The target was the bacterial transcriptional regulator MraZ, with this sequence: MLMSGSENNAPVYYNSLYRHGVDDKRRLQIPAKWRSASEEAFTVILWPNGARRDAYLLVLPPEPMQALIAKLKSMPYSDPTADSLRRLLGKKSDQVSVDKSGRICLPEMITKAAGIEKEAVLVGSWDRFEIWNPERYEQASVVDDALAAEAFKLI

The starting design was an 85-residue minibinder: SETVREFFRREFSPEERERGARAVREIKRRGADLRVAAELAFSRGTGLPLSRIAGVLAFALFEEIGMPDDEMAPYRDAYLRRRRQ

Predicted complex (target, then binder):
Amino acid sequence: MLMSGSENNAPVYYNSLYRHGVDDKRRLQIPAKWRSASEEAFTVILWPNGARRDAYLLVLPPEPMQALIAKLKSMPYSDPTADSLRRLLGKKSDQVSVDKSGRICLPEMITKAAGIEKEAVLVGSWDRFEIWNPERYEQASVVDDALAAEAFKLI
Amino acid sequence: SETVREFFRREFSPEERERGARAVREIKRRGADLRVAAELAFSRGTGLPLSRIAGVLAFALFEEIGMPDDEMAPYRDAYLRRRRQ
């Protein structure tokens, strides 16, 4: 058949902020606009913010994750800092997939470390998104809002 | 010798410091923990690349919470290391 579908997997843009409950099996709804037609896995990484080493969950689709891996590979093999970083990111991460109901199962250890219990804030940052304890997110957002006017001058 | 407060007041212009003070008043109005806010702003101000506006906010927050000069010294040192990079 010469008529093929012309629907490409367009890049998903992760924008907006959502608040959803986390059920007793650590399932969290992913907004429909953030789901692609493919069943690609997300990489969920426990990430620092300020002085808190274990502050929130950074969620990378495959392309940004590949970019991160490429950056890690570009660092010298003999650099002890690079080796420490590779080890830390490996042990503080996991793969998750969106189920038929549009939910992901949050990995237990890193989700607990991020302080995420019965409710989560999901915030998009264009090519990725983040999952936060709501109170921790509010504290971070106050600082980010205060910086916003000057930050827009950078673009 | 120069205190850490004197260093930051020399490093940032009066206009920048006034913008920082205004931002601190807004953070207070929203009820944020000022110590946590100061640490977050400083982390952004000493990241790569260096964010001058985050450094201004961090110093304004240090002043607001009355941080002792000896407690601010590690933050000044971190700021100077990043500025040189």

Every structure and outcome here came from computation, and no affinity was measured.

## Variant 1: E39Y/A41V/R44Y

For E39Y/A41V/R44Y, predicted binding was far lower than for the starting design, our first incumbent. All three mutations fell in binder helix 3. There, R44 had hydrogen-bonded to target N49, formed a salt bridge with D144 and rested against L147, while binder E39 lay against target A51 and binder A41 grazed target V143. Tyrosine cannot replace arginine's charge, which may have mattered, but the variant had no reliable placement to inspect.

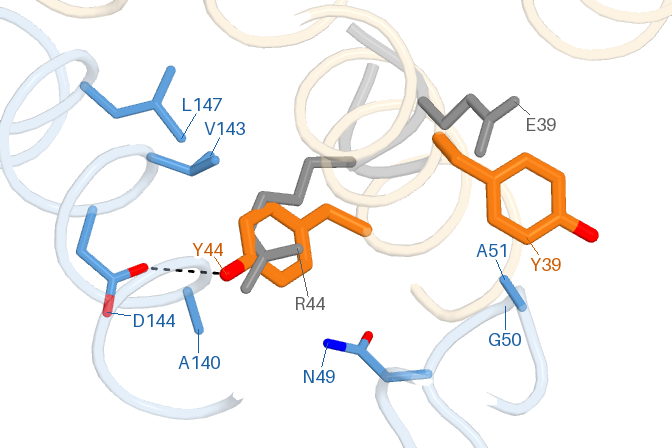
R44Y and E39Y near target N49, A51, D144 and L147, with old side chains in gray, new ones in orange and target residues in blue. Each close-up shows one of several predicted models, with close polar atoms joined by dashes; only those that persist from model to model count as bonds in the text.

## Variant 2: R19G/R30F/D33L

Given R19G/R30F/D33L, the variant was expected to fall far short of the incumbent in binding. On helix 2, binder R19 had paired with target E150, and binder R30 with target E138 and D145. In the following loop, D33 had made a backbone hydrogen bond with target Q139. No convincing complex emerged afterward. Removing positive charge opposite an acidic helix was one plausible cause, and glycine's tendency to loosen helices was another.

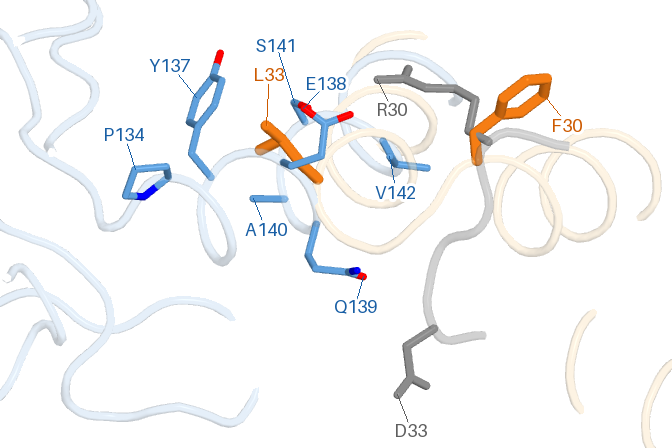
R30F and D33L, overlaid on the earlier design's pose, near target E138, Q139 and V142.

## Variant 3: L40I/R84A/Q85D

The L40I/R84A/Q85D variant was predicted to engage the target more strongly, and it became the incumbent. On helix 3, I40 kept leucine's contacts with target Q139, A140 and V143 but gave up N49. Binder positions 84 and 85, at the chain's end, made no lasting contact before or after.

Elsewhere, binder R22 gained a salt bridge to target E150 while approaching the like-charged K153, and binder D33 lost its hydrogen bond. Isoleucine branches closer to the backbone and may have fitted the target helix better, though we cannot separate that from the terminal mutations.

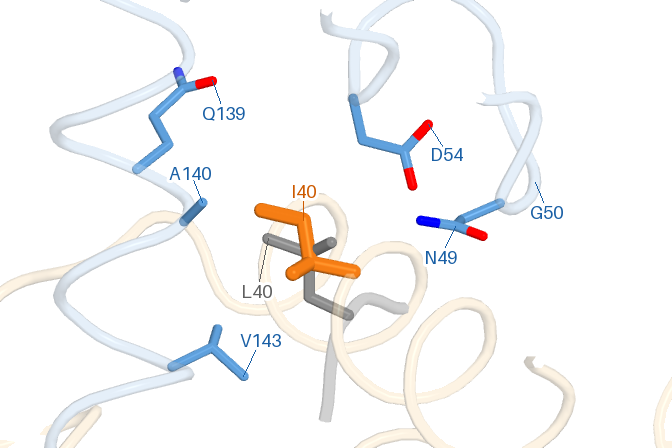
L40I with target N49, Q139, A140 and V143.

## Variant 4: A32F/A41Y/S43R

For A32F/A41Y/S43R, computed binding dropped sharply. Binder A32, in a loop, and A41, on helix 3, had only brushed target V142 and V143, respectively, while binder S43 had hydrogen-bonded to the backbone of target G50. Each small side chain became a large one, so crowding was a reasonable suspicion, although the variant could not be placed with confidence.

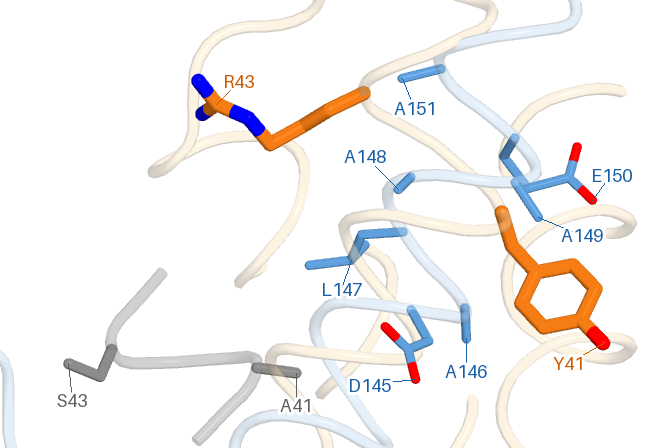
S43R and A41Y, overlaid on the earlier design's pose, with target D145 through A151.

## Variant 5: R35Q/E39Q/L48M

Given R35Q/E39Q/L48M, the variant was expected to bind far less well than the incumbent. These looked like mild mutations: two neutralized charges on helix 3, and one exchanged hydrophobic side chains on helix 4. None of the original residues touched the target consistently in the incumbent, yet the variant had no dependable pose. The contacts did not explain this.

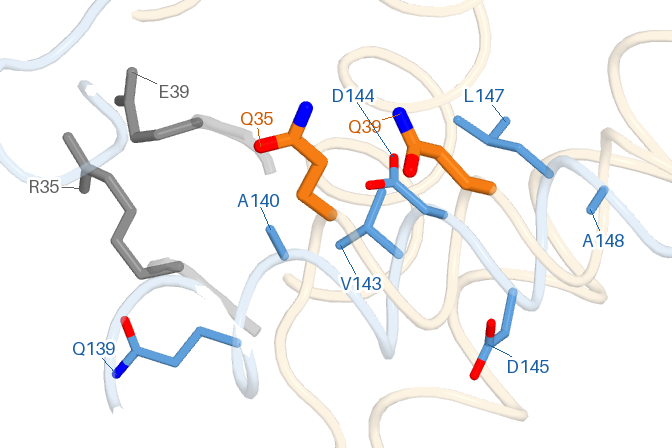
E39Q and R35Q, overlaid on the earlier design's pose, with target Q139, V143, D144 and L147.

## Variant 6: A23M

The A23M variant engaged the target more strongly in the prediction, and it took over as incumbent. On helix 2, alanine had scarcely reached target A146. Methionine lay against A146, L147 and E150, and binder I53 on helix 4 gained contacts with target L147 and A151. Here we can credit a single mutation. Its long, flexible, nonpolar side chain probably filled space that alanine had left open.

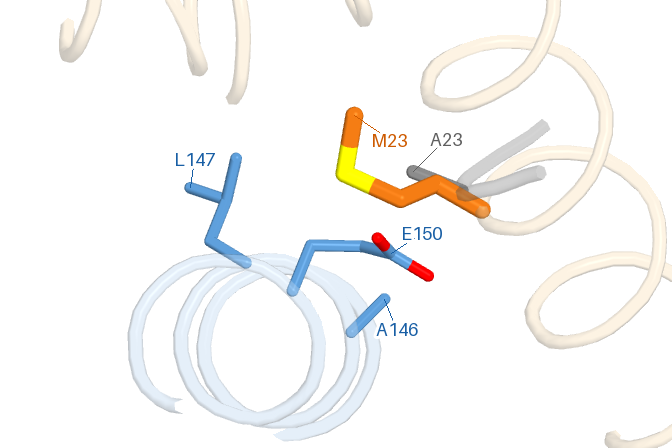
A23M with target A146, L147 and E150.

## Variant 7: I27T/A32E/E39K

For I27T/A32E/E39K, modelled binding was much lower, with no trustworthy pose. Binder I27 on helix 2 had covered target V142, V143 and A146, while binder A32 and E39 had lightly touched target V142 and R52, respectively. A smaller, polar threonine and a charged glutamate may have suited that hydrophobic patch poorly. The new lysine could also have been repelled by target R52.

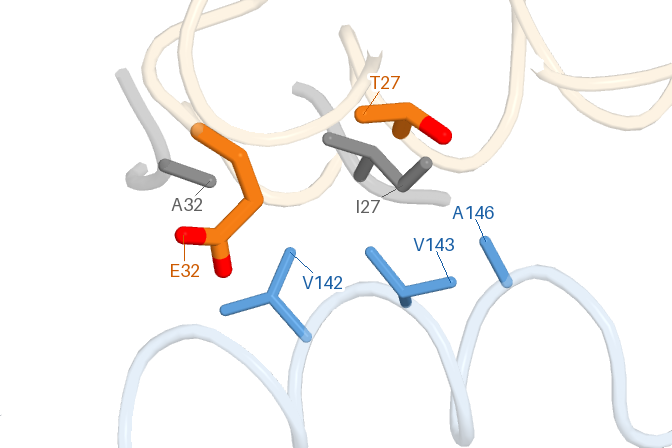
I27T and A32E with target V142, V143 and A146.

## Variant 8: R19E/S43G/R44Q

Given R19E/S43G/R44Q, the variant was expected to trail the incumbent badly. Binder R19 had lain along target E150 and L154, pairing with the glutamate. With that charge reversed, E19 paired with target R53 in a different pose. On helix 3, G43 and Q44 kept none of the old contacts with target N49, G50, D144 and L147. The new salt bridge apparently did not make up for those losses.

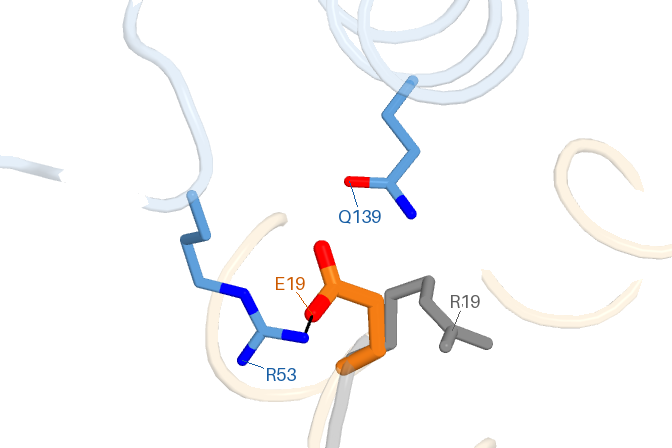
R19E with target R53 and Q139, the old binder overlaid on the new pose.

## Variant 9: R19A

The R19A variant was predicted to engage the target far less strongly than the incumbent did. Alanine removed both the charge that paired with target E150 and the long chain that reached L154, and no credible complex resulted. Since alanine suits helices well, the likelier reading was that this particular incumbent relied on something the arginine supplied.

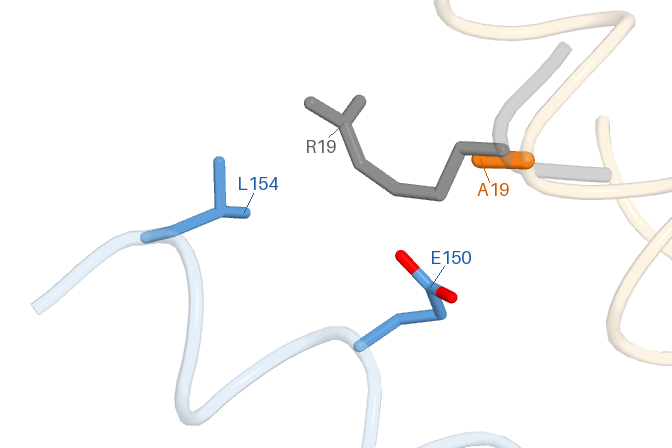
R19A, overlaid on the earlier design's pose, with target E150 and L154.

## Variant 10: E26Q

For E26Q, predicted binding held about steady, and the incumbent stayed. Glutamate at this helix 2 position had made no persistent contact, whereas neutral glutamine settled against target A146. An added contact, then, did not necessarily bring an advantage.

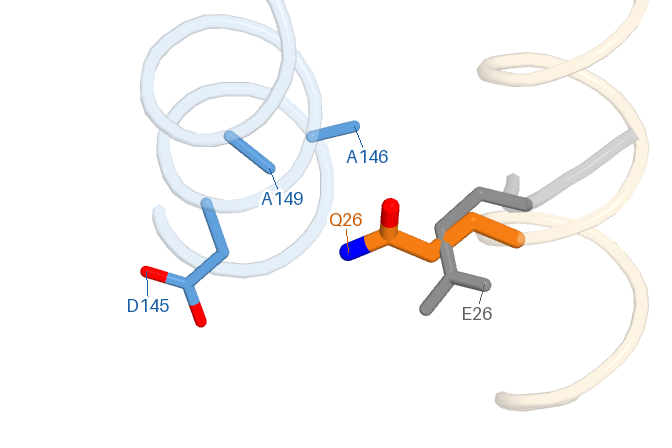
E26Q with target D145, A146 and A149.

## Variant 11: R19V

Given R19V, expected binding fell far below the incumbent's. Valine offered more nonpolar surface than alanine, but it likewise lacked arginine's charge for target E150 and its reach toward L154. The placement was again uncertain, suggesting that a little hydrophobic bulk was no substitute in this background.

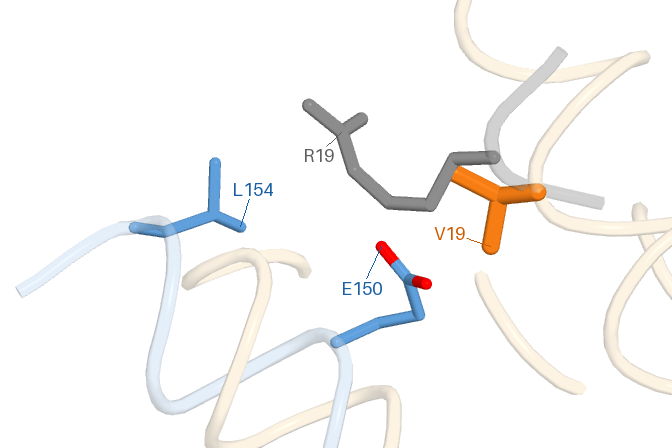
R19V, overlaid on the earlier design's pose, with target E150 and L154.

## Variant 12: S43A/R44Q/L57Q

The S43A/R44Q/L57Q variant was modelled as engaging the target much more weakly. Binder A43 touched target N49 but had no hydroxyl for the G50 backbone. Binder Q44 kept only a hydrogen bond to target D144, in place of the salt bridge. On helix 4, Q57 exchanged leucine's packing against target L147 for a hydrogen bond to the V143 backbone.

The pose shifted, and binder R19 and R22 lost their contacts with target L154 and E150, respectively. The new hydrogen bonds seemed a poor trade for charge pairing and nonpolar packing.

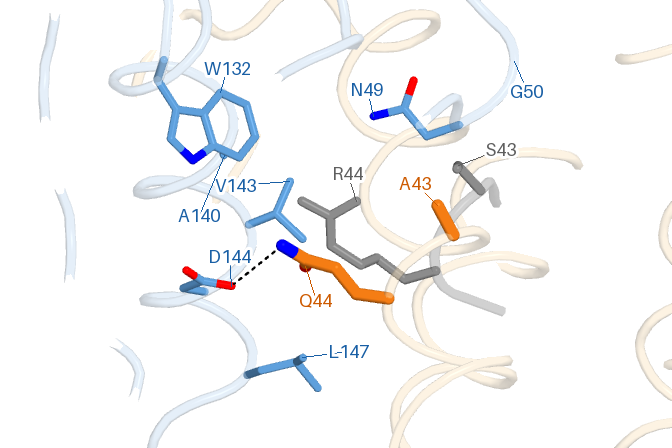
R44Q and S43A with target N49, G50, D144 and L147.

## Variant 13: A32H/A37H/L57W

For A32H/A37H/L57W, computed binding was far lower. The binder's alanines had skimmed target V142 and V143, and its L57 had rested on target L147. All three gave way to rigid rings, which may have been too bulky for that surface. Without a reliable pose, we cannot say which did the harm.

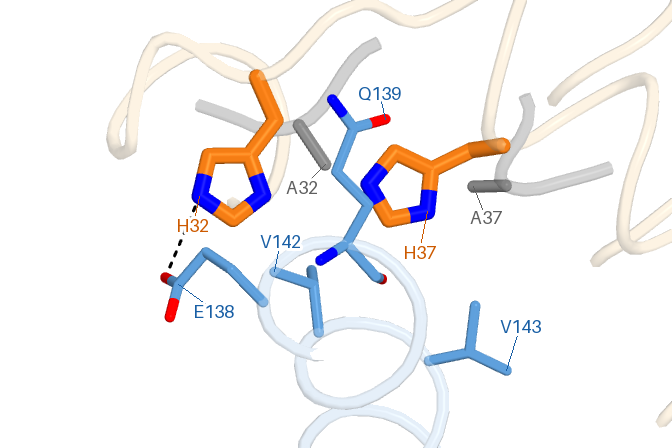
A37H and A32H with target E138, Q139, V142 and V143.

## Variant 14: R30L/E39N/A54I

Given R30L/E39N/A54I, the variant was expected to bind much more weakly, and its position was unresolved. Binder R30 had leaned on target V142 and formed a salt bridge with D145, which leucine could not do. Binder A54 on helix 4 already touched target L147, so isoleucine may have crowded it. Binder E39 had made only glancing contact with target R52.

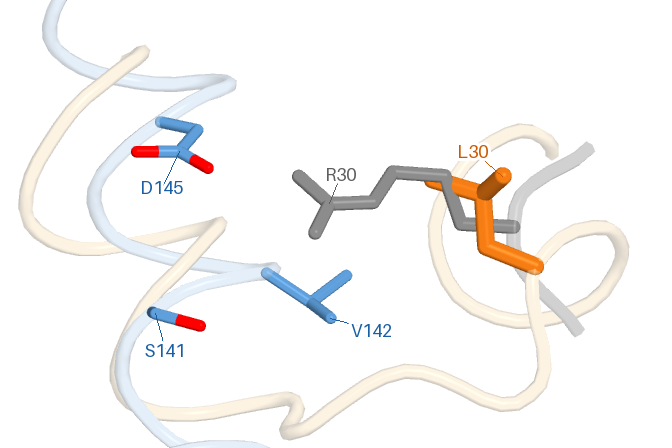
R30L, overlaid on the earlier design's pose, with target S141, V142 and D145.

## Variant 15: R19A/G47D/S51L

The R19A/G47D/S51L variant was predicted to engage the target far more strongly, and it became the incumbent. Binder A19 still touched target E150, without the salt bridge or the L154 contact. Binder positions 47, in a loop, and 51, on helix 4, had no stable target contact before or after. Binder E39 gained contact with target G50, while binder I53 let go of target A151 and binder A54 of target L147.

Remember that R19A alone had been a large predicted loss. G47D, S51L or both therefore changed what position 19 could tolerate, perhaps by adjusting the binder's own fold. The contacts did not reveal how.

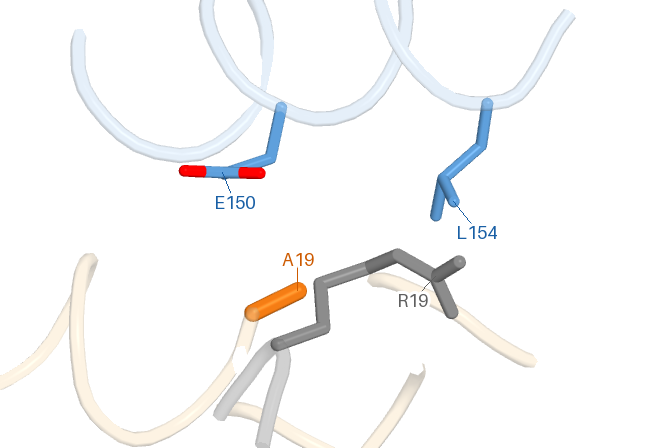
R19A with target E150 and L154.

## Variant 16: S43P/P49E/P74E

For S43P/P49E/P74E, predicted binding was lower. Proline at binder position 43 lost serine's hydrogen bond and packing with target G50, and may have strained helix 3. Binder E49 just grazed target L154, and position 74 stayed out of contact. Nearby contacts rearranged, with binder V36 meeting target R52 and binder E39 trading its packing for a backbone hydrogen bond to target A51, apparently without compensating.

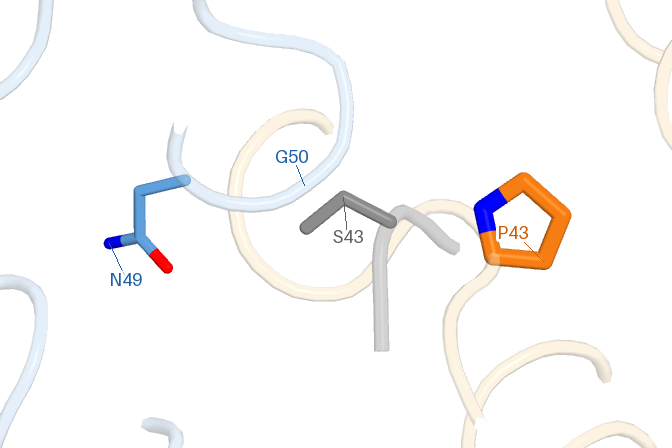
S43P with target N49 and G50.

## Variant 17: I53V

Given I53V, the variant was expected to roughly equal the incumbent, which was retained. On helix 4, isoleucine had touched target L147 and E150, and the shorter valine kept only L147. Reaching E150 from here seemed to matter little.

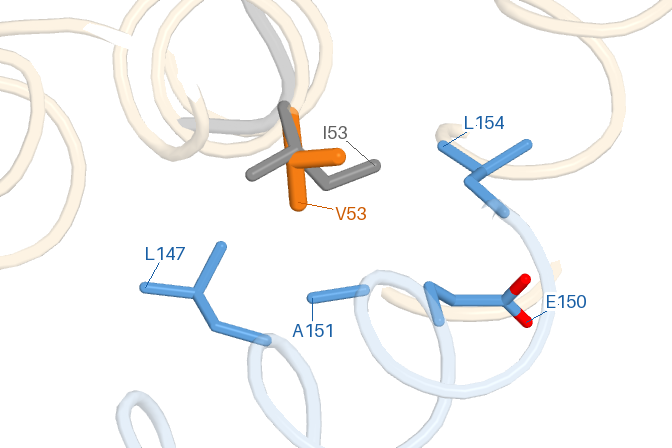
I53V with target L147, E150, A151 and L154.

## Variant 18: A78E

The A78E variant engaged the target less strongly than the incumbent in the prediction. Neither side chain at this helix 5 position made lasting target contact, yet binder E39 lost its packing against target G50, and binder S43 lost its hydrogen bond there. The effect was presumably indirect, through the binder's fold or charge.

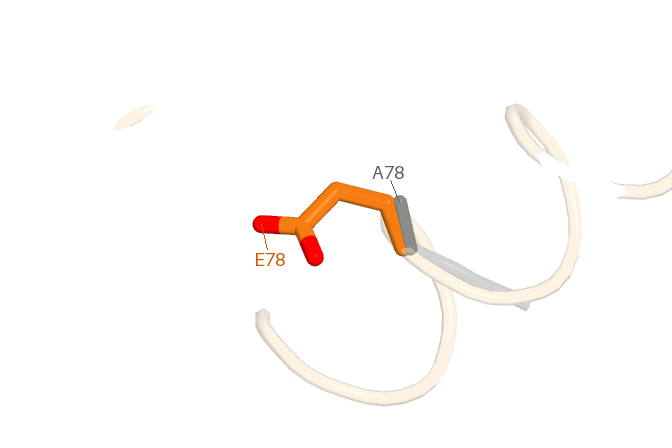
A78E, with no target residue close enough to be drawn.

## Variant 19: P49E

For P49E alone, modelled binding was lower. Neither proline nor glutamate held a target contact from this spot early in helix 4. Binder A32 gained packing against target V142, but binder I40 lost target Q139, and binder S43 again lost its bond to target G50. Proline's rigidity may have helped position the neighboring helix 3.

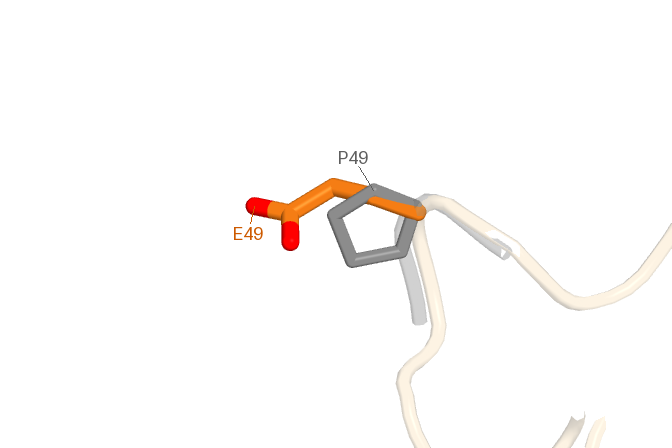
P49E, with no target residue near enough to appear.

## The overall best design

The best design was variant 15, predicted to bind far better than the start. It carried L40I/R84A/Q85D, A23M and R19A/G47D/S51L.

Its sequence was: SETVREFFRREFSPEEREAGARMVREIKRRGADLRVAAEIAFSRGTDLPLLRIAGVLAFALFEEIGMPDDEMAPYRDAYLRRRAD

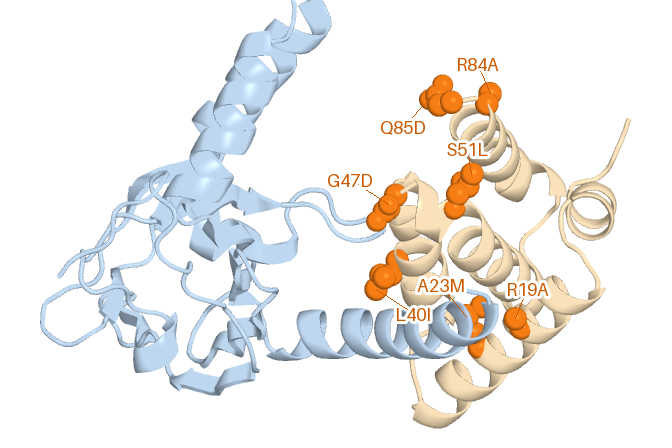
The whole final complex, with the target pale blue, the binder pale orange and side chains that differ from the start as orange spheres.

So what did this target want? The predictions favored a nonpolar face against the target helix from E138 to L154. Binder M23, I27, I40 and L57, with isoleucine or valine at 53, covered target V142, V143, A146 and L147. Around that face they favored arginines opposite acids: binder R22 with target E150, binder R30 with target E138 and D145, and binder R44 with target D144. At the target's loop, they favored hydrogen bonds from R44 to N49 and from a small serine at binder position 43 to the G50 backbone.

Alanine at binder position 19 was favored only alongside G47D/S51L, and glutamate was disfavored at 49 and 78, even without steady target contact. The other warnings came from combined mutations and were less certain: the predictions favored avoiding bulk at binder positions 32, 37, 41 and 54, polar replacements at 27 and 57, and the loss of R30, S43 or R44.